# Reviewing a helical minibinder for a TIGR00725 family protein

The starting design is an 82-residue minibinder that lays its second and third helices across a largely hydrophobic face of its target, a TIGR00725 family protein.

Starting design: HRHLSSDERIDRLQRAFDRLAPLMGEPSRDFLRAVIEVLRRIFRQNGPDSELARFVLGLMRMMTRAHQGEDVDMDELMREAR

Target: MRYVAVVGSGECSPEIGSLAYEVGKELARRNAVVLCGGRGGVMAEVARGVREEGGVVIGILPGTSRTEGNPHLSFSLPTGLGEARNAVIACAADVLIAVGGGYGTLSEVALALKRGKKVIGLAFSFPDVPGVIPASTPAEAVDLAFSP

Structure prediction before any mutation:
Amino acid sequence: MRYVAVVGSGECSPEIGSLAYEVGKELARRNAVVLCGGRGGVMAEVARGVREEGGVVIGILPGTSRTEGNPHLSFSLPTGLGEARNAVIACAADVLIAVGGGYGTLSEVALALKRGKKVIGLAFSFPDVPGVIPASTPAEAVDLAFSP
Amino acid sequence: HRHLSSDERIDRLQRAFDRLAPLMGEPSRDFLRAVIEVLRRIFRQNGPDSELARFVLGLMRMMTRAHQGEDVDMDELMREAR
């Protein structure tokens, strides 16, 4: 396993942002390639963590311009699909880590679960969703992402 | 055993894109332009047969199917990308 999606809200509390940032650092230390939606909040904080550890993070952007991506992305891919780009993220990743989030995050989780992908929740806003594996810390979330 | 250089593979892809681009809608054109630039960086840094290169080519294939309504032979573009 090598391609991990990290999903979460485009705006987040400092606490949720810190979790995303630490997940990014842990994934980079494991040489994962990180996928995200490329915008703000969780997406920006995970990208920042990956970049600080010299890892690779690819932004799958909703619009048509690479300049819409957060400044921490290694690569920016503007899809022009709007919210439908969430399906690309869910399909391309081997594993998905959901950090906090709202209904947009829930939709990405559902798409990943439908495709049989492992999904890990870290401070995930919808704890009753069947199939989501709970994690209590960034390190545990990443350990679970690399587990059989 | 393979003799194609990174530059030769990117040049073939660039030429195919240039031929097909006038027939594409702007979202498809913008996406493929971005992918080619990403692949150029990856091919030079990691080689055209690297795992990262194969992944980005897979994203390209997935995305060509997502841009509906284009009267363009996207299979030709994917062949040149290999």
């Amino acid at each position: 396993m090598r391609y991990v999606a990290v999903v979460g809200s485009g705006e987040c509390s400092p606490e949720i942002g810190s979790l995303a940032y630490e997940v990014g650092k842990e994934l980079a230390r494991r040489n994962a390639v990180v996928l995200c939606g490329g915008r703000g909040g969780v997406m920006a904080e995970v990208a920042r963590g990956v970049r600080e550890e010299g890892g690779v993070v690819i932004g799958i952007l909703p619009g048509t311009s690479r300049t819409e991506g957060n400044p921490h992305l290694s690569f920016s891919l503007p899809t022009g699909l709007g919210e439908a780009r969430n399906a690309v993220i869910a399909c391309a990743a081997d594993v998905l880590i959901a950090v906090g989030g709202g209904y947009g995050t829930l939709s990405e989780v559902a798409l990943a679960l439908k495709r049989g992908k492992k999904v890990i929740g870290l401070a995930f806003s919808f704890p009753d969703v069947p199939g989501v594996i709970p994690a209590s810390t960034p390190a545990e979330a990443v350990d679970l992402a690399f587990s059989p | 055993h393979r003799h194609l250089s990174s530059d030769e593979r990117i040049d073939r892809l660039q030429r195919a894109f240039d031929r097909l681009a006038p027939l594409m809608g702007e979202p498809s054109r913008d996406f493929l332009r971005a992918v080619i630039e990403v692949l150029r960086r990856i091919f030079r840094q990691n080689g055209p047969d690297s795992e990262l290169a194969r992944f980005v080519l897979g994203l390209m294939r997935m995305m060509t199917r997502a841009h509906q309504g284009e009267d363009v032979d996207m299979d030709e573009l994917m062949r040149e990308a290999r």

On binder helix 2, A34 meets target R66 and P78, while V38, R41 and I42 gather around target F75. On helix 3, L52 rests against target V33, and F55 sits among target Y3, L35, I58 and A92. Farther along, binder M62 and M63 cover a target helix and loop around V88 and L81, and binder H67 hydrogen-bonds to the backbone of target T79.

Every structure and binding outcome described here is computed rather than measured.

## 1. E51V, L52E and L59K

With E51V, L52E and L59K, the design is a far poorer predicted binder than the start, which remains the incumbent. The model cannot place the variant reliably. Binder E51 had a backbone hydrogen bond to target Y3, while the two leucines lay against target V33 and near I60, L77, V88 and A92. Burying charges there is probably costly, though no swap is isolated.

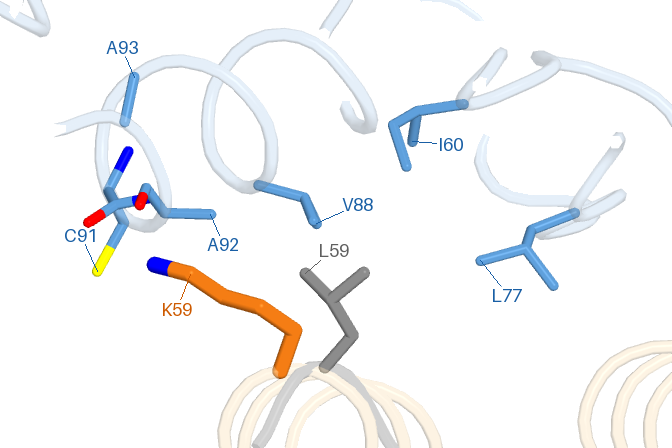
L59K laid onto the incumbent's pose near target I60, L77, V88 and A92, with the old side chain gray, the new one orange and target residues blue. Throughout, dashed lines are the polar contacts of just the one model drawn; the text goes by what most predictions agree on, which may be fewer bonds.

## 2. E37K, L59K and A66L

Combining E37K, L59K and A66L makes binding much less likely, by the model. The original residues made only glancing contacts, with target R66, the patch around I60, and L81 respectively, yet no dependable pose survives. L59K is a suspect because it recurs from trial 1, but binder K37 could also repel target R66.

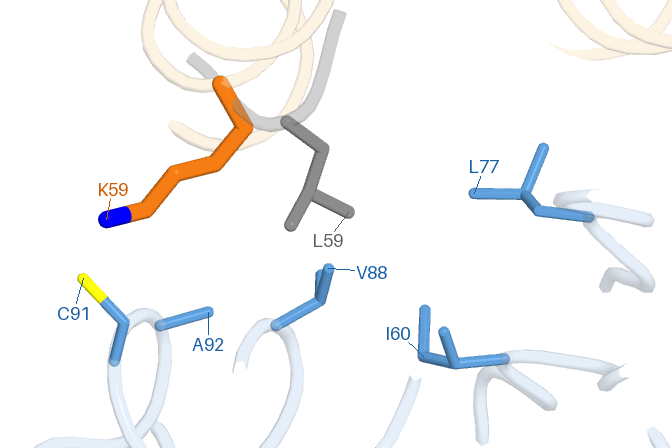
L59K overlaid on the incumbent's pose, beside target I60, L77, V88, C91 and A92.

## 3. F55H

F55H is predicted to destabilize the complex. The phenylalanine filled the space between target Y3, L35, I58 and A92, and with histidine the binder's placement becomes uncertain. A smaller, more polar ring seems a poor match for these hydrophobic neighbours.

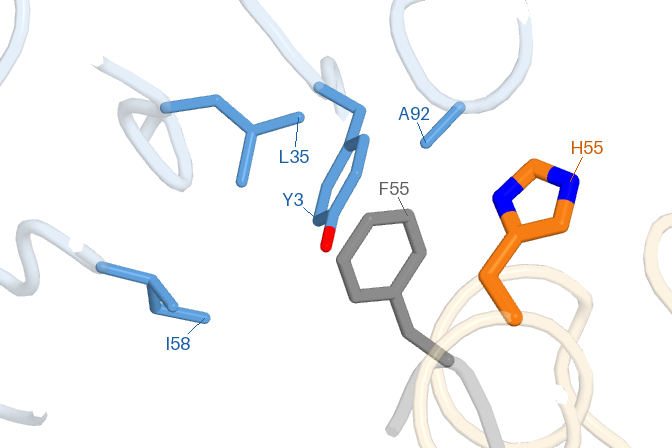
F55H among target Y3, L35, I58 and A92.

## 4. E51Y, F55L and M62H

E51Y, F55L and M62H together give a poorer predicted binder. Its pose is too doubtful to read new contacts from. Leucine may fill the phenylalanine's pocket incompletely, and histidine brings polarity where methionine lay against target V88, C91 and A92. Neither effect can be separated from that of binder Y51.

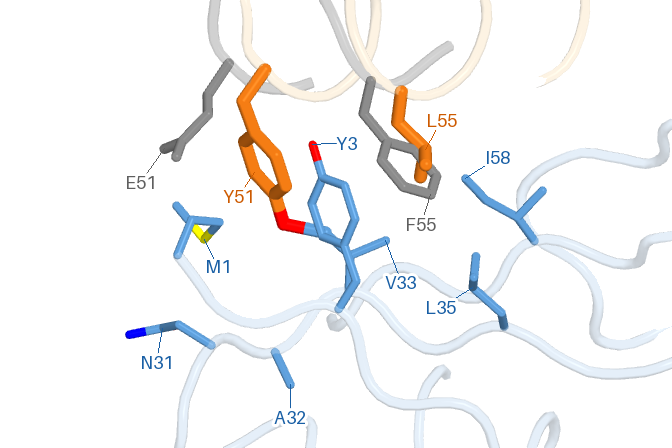
F55L and E51Y, with target residues including M1, Y3, V33, L35 and I58.

## 5. V38A

V38A yields a far better predicted binder and becomes the incumbent. Valine contacted target F75 and L77, whereas alanine keeps only F75. Elsewhere on helix 2, binder F31 gains contacts with target L77 and P78. The smaller side chain plausibly lets the helix seat better, so giving up one local contact can improve the wider fit.

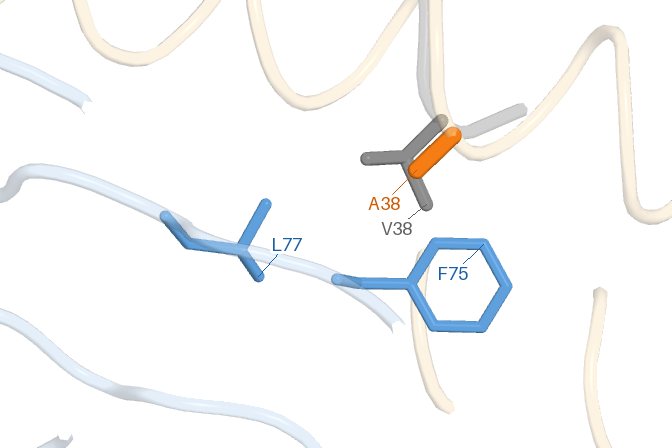
V38A next to target F75 and L77.

## 6. D30H, F31Y and M63L

The model rates the D30H, F31Y and M63L variant less likely to bind than the incumbent. Binder H30 retains target T64, and L63 keeps target T79 while trading L81 for V88. Binder Y31 loses target L77 and only brushes P78 and T79, where phenylalanine lay firmly against all three. The added hydroxyl may disturb that fit, although the other swaps could contribute.

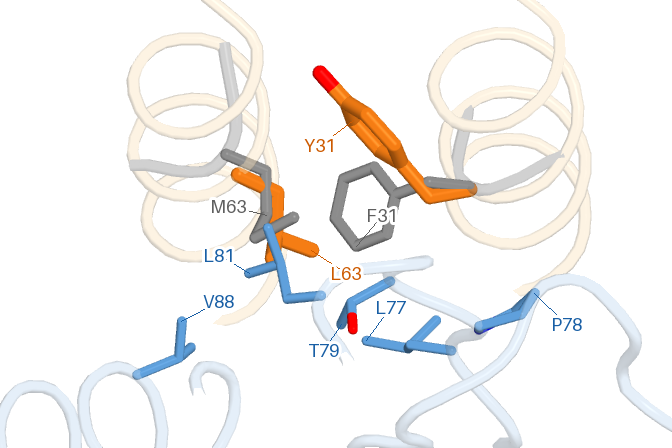
M63L and F31Y with target L77, P78, T79, L81 and V88.

## 7. L52K

L52K is predicted to destabilize the complex severely. Leucine made a hydrophobic contact with target V33, and the lysine variant finds no convincing position. This site appears to reject charge, a reading that also fits L52E in trial 1.

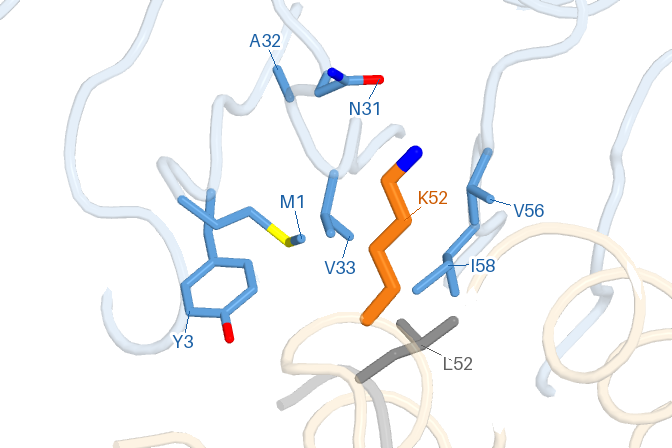
L52K near target V33 and neighbours including Y3, V56 and I58.

## 8. D30E

D30E is predicted to stabilize the complex and is carried forward. Both side chains contact target T64, and binder E26 now joins in. Glutamate's extra methylene keeps the charge but adds reach, which may help this end of helix 2 settle against the target loop.

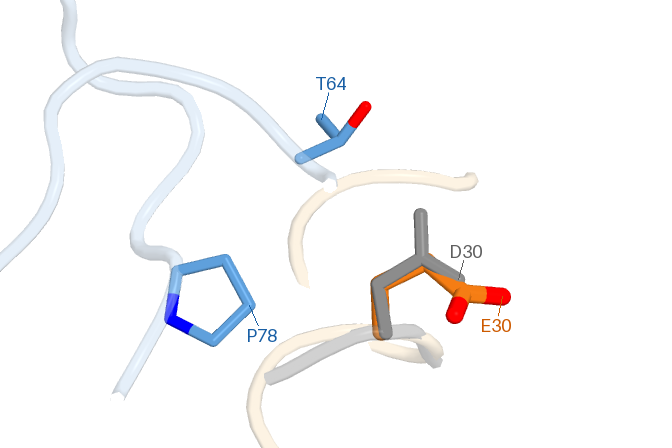
D30E beside target T64 and P78.

## 9. V35A

V35A leaves predicted binding about the same, and the incumbent keeps its valine. Either side chain only grazes target L77, so there seems to be little contact to lose or crowding to relieve.

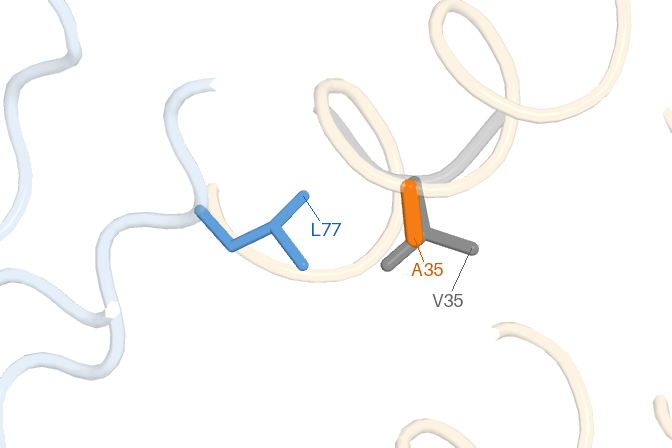
V35A near target L77.

## 10. R41E, E51D and A66I

R41E, E51D and A66I make the design more likely to bind, by the model, and all three enter the incumbent. Binder E41 stays against target F75 but loses arginine's hydrogen bond to the backbone of target S74. Binder D51 keeps its contact with target M1 and its backbone bond to Y3, while dropping a hydrogen bond to M1. Binder I66 just reaches target L81, where alanine had no steady contact.

Helix 4 also engages: binder M74 meets target A87 and C91, and D75 forms a salt bridge with target R115, while binder M62 leaves C91. This broader footprint may explain the gain, but no single swap can be credited.

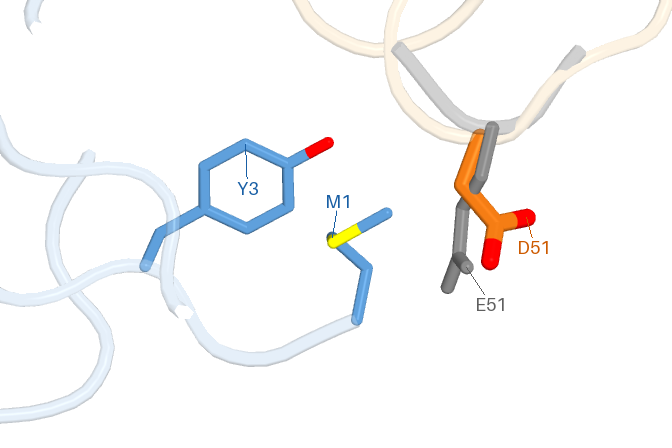
E51D beside target M1 and Y3.

## 11. A38K

A38K produces a much poorer predicted binder. Alanine sat against target F75, but lysine holds no lasting contact. Binder E41 and I42 also lose F75, and binder A34 loses target L77. A long, charged side chain probably pushes this stretch of helix away.

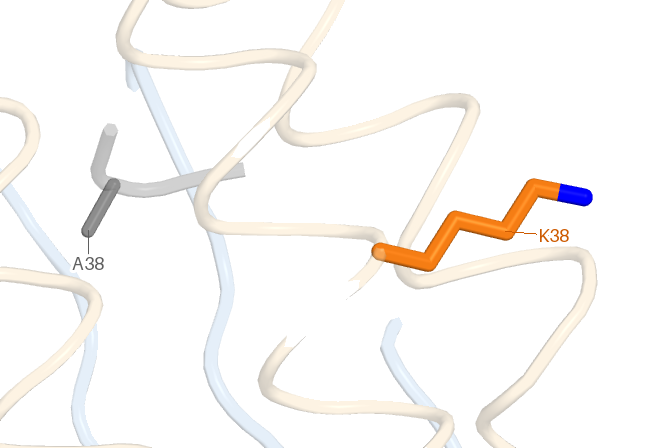
A38K with the old binder laid onto the new pose and no target residue close enough to draw.

## 12. I42W

After I42W, the design is far less likely to bind, by the model. Isoleucine lay against target F75, and the tryptophan variant has no trustworthy pose. Both residues are hydrophobic, so the bulk or shape of the indole ring is the likelier problem.

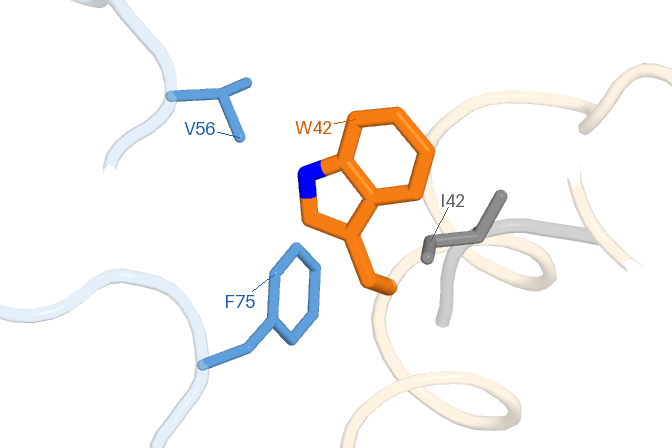
I42W laid onto the incumbent's pose beside target V56 and F75.

## 13. F55N

F55N strongly destabilizes the modelled complex. The binder's position becomes ill-defined once the ring between target Y3, L35, I58 and A92 is gone. As with histidine, a smaller polar side chain presumably cannot replace that buried hydrophobic surface.

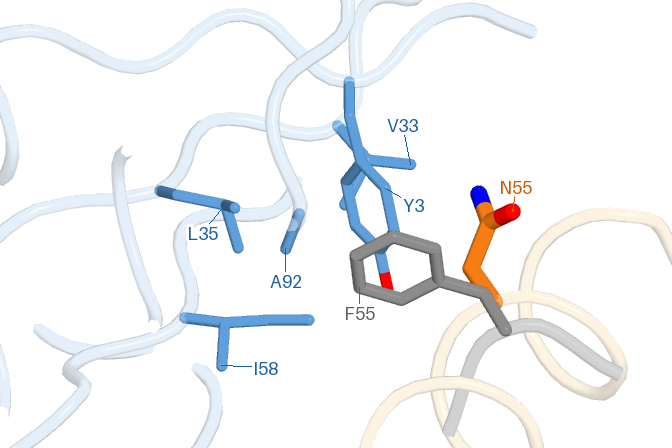
F55N with target Y3, V33, L35, I58 and A92.

## 14. D75L

D75L is about as likely to bind as the incumbent, by the model, and is not kept. The salt bridge to target R115 gives way to faint contacts with target C91, R115 and K117. That ion pair apparently adds little, as is common when charges can interact with water instead.

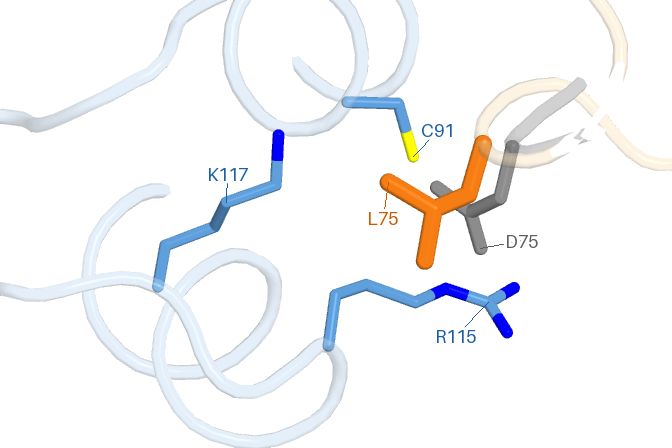
D75L near target C91, R115 and K117.

## 15. A38V

A38V, which restores the starting residue, gives a far poorer predicted binder. Valine keeps target F75 and adds R66 and L77, and binder V56 also reaches L77. However, binder E26, P27 and E30 all lose target T64. In agreement with trial 5, extra bulk here seems to keep the start of helix 2 from seating.

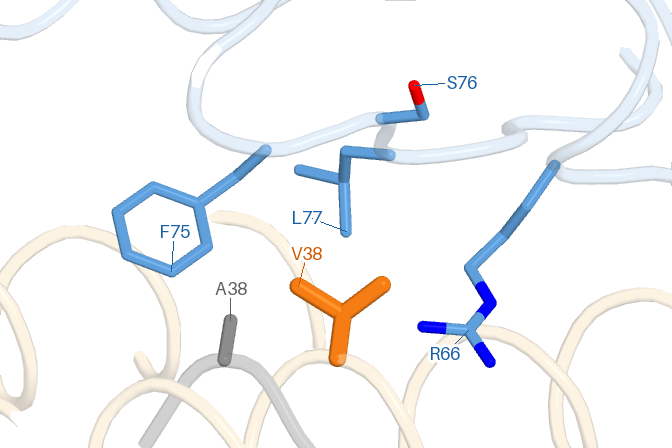
A38V among target R66, F75, S76 and L77.

## 16. E30Q

With E30Q, the predicted stability of the complex is essentially unchanged, so glutamate stays. Glutamine contacts target T64 just as glutamate does. Read alongside D30E, this suggests that length matters more than charge here.

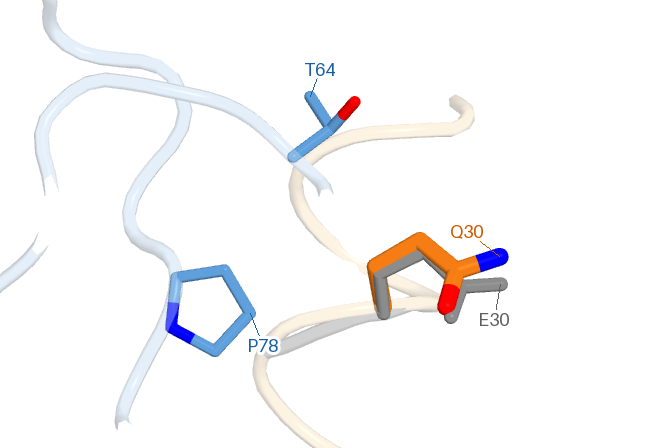
E30Q beside target T64 and P78.

## 17. E30T, F55G and I66V

E30T, F55G and I66V are together predicted to destabilize the complex greatly. Binder G55 vacates the pocket, leaving only a trace of contact with target Y3. Binder T30 touches target T64 and P78, but E26 and P27 lose T64, and binder H67 loses its hydrogen bond to target T79.

Gains by binder V66 at target L81, binder L52 at target Y3 and V56, and binder L59 at target I60 do not compensate. The missing ring is the likeliest cause given trials 3 and 13, though this trial does not isolate it.

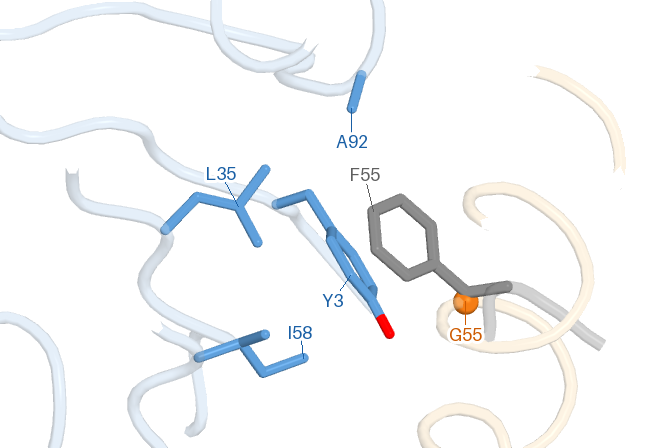
F55G with target Y3, L35, I58 and A92.

## The best design

The incumbent from trial 10 ranks highest and is a far better predicted binder than the start. It carries D30E, V38A, R41E, E51D and A66I.

Final design: HRHLSSDERIDRLQRAFDRLAPLMGEPSREFLRAVIEALREIFRQNGPDSDLARFVLGLMRMMTRIHQGEDVDMDELMREAR

Its confidently modelled interface spans helices 2, 3 and 4. It also includes binder M78 against target C91 and A92, and salt bridges from binder E37 to target R66 and from binder R82 to target D94.

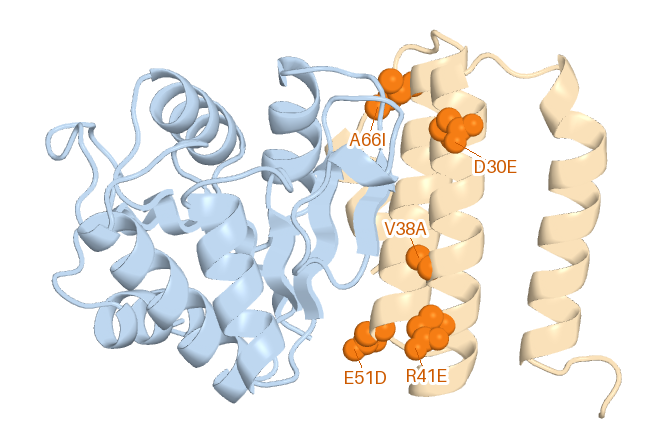
The final complex, with the target pale blue, the binder pale orange and side chains that differ from the start as orange spheres.

## What this target wants from a binder

On binder helix 3, the predictions favor hydrophobic anchors: phenylalanine at 55 for the pocket of target Y3, L35, I58 and A92, and leucine at 52 against target V33. On helix 2, they favor a close fit around target F75, with alanine at 38 and isoleucine at 42. At 30, glutamate or glutamine suits target T64.

Keeping binder F31 and L59 looks prudent, though the evidence comes from combined swaps, and E41, D51 and I66 are supported only as a set. Binder positions 35 and 75 tolerate the swaps tried.

The predictions argue against smaller or polar residues at binder position 55, charge at 52 and probably 59, tryptophan at 42, and side chains bulkier than alanine at 38, even when they add local contacts.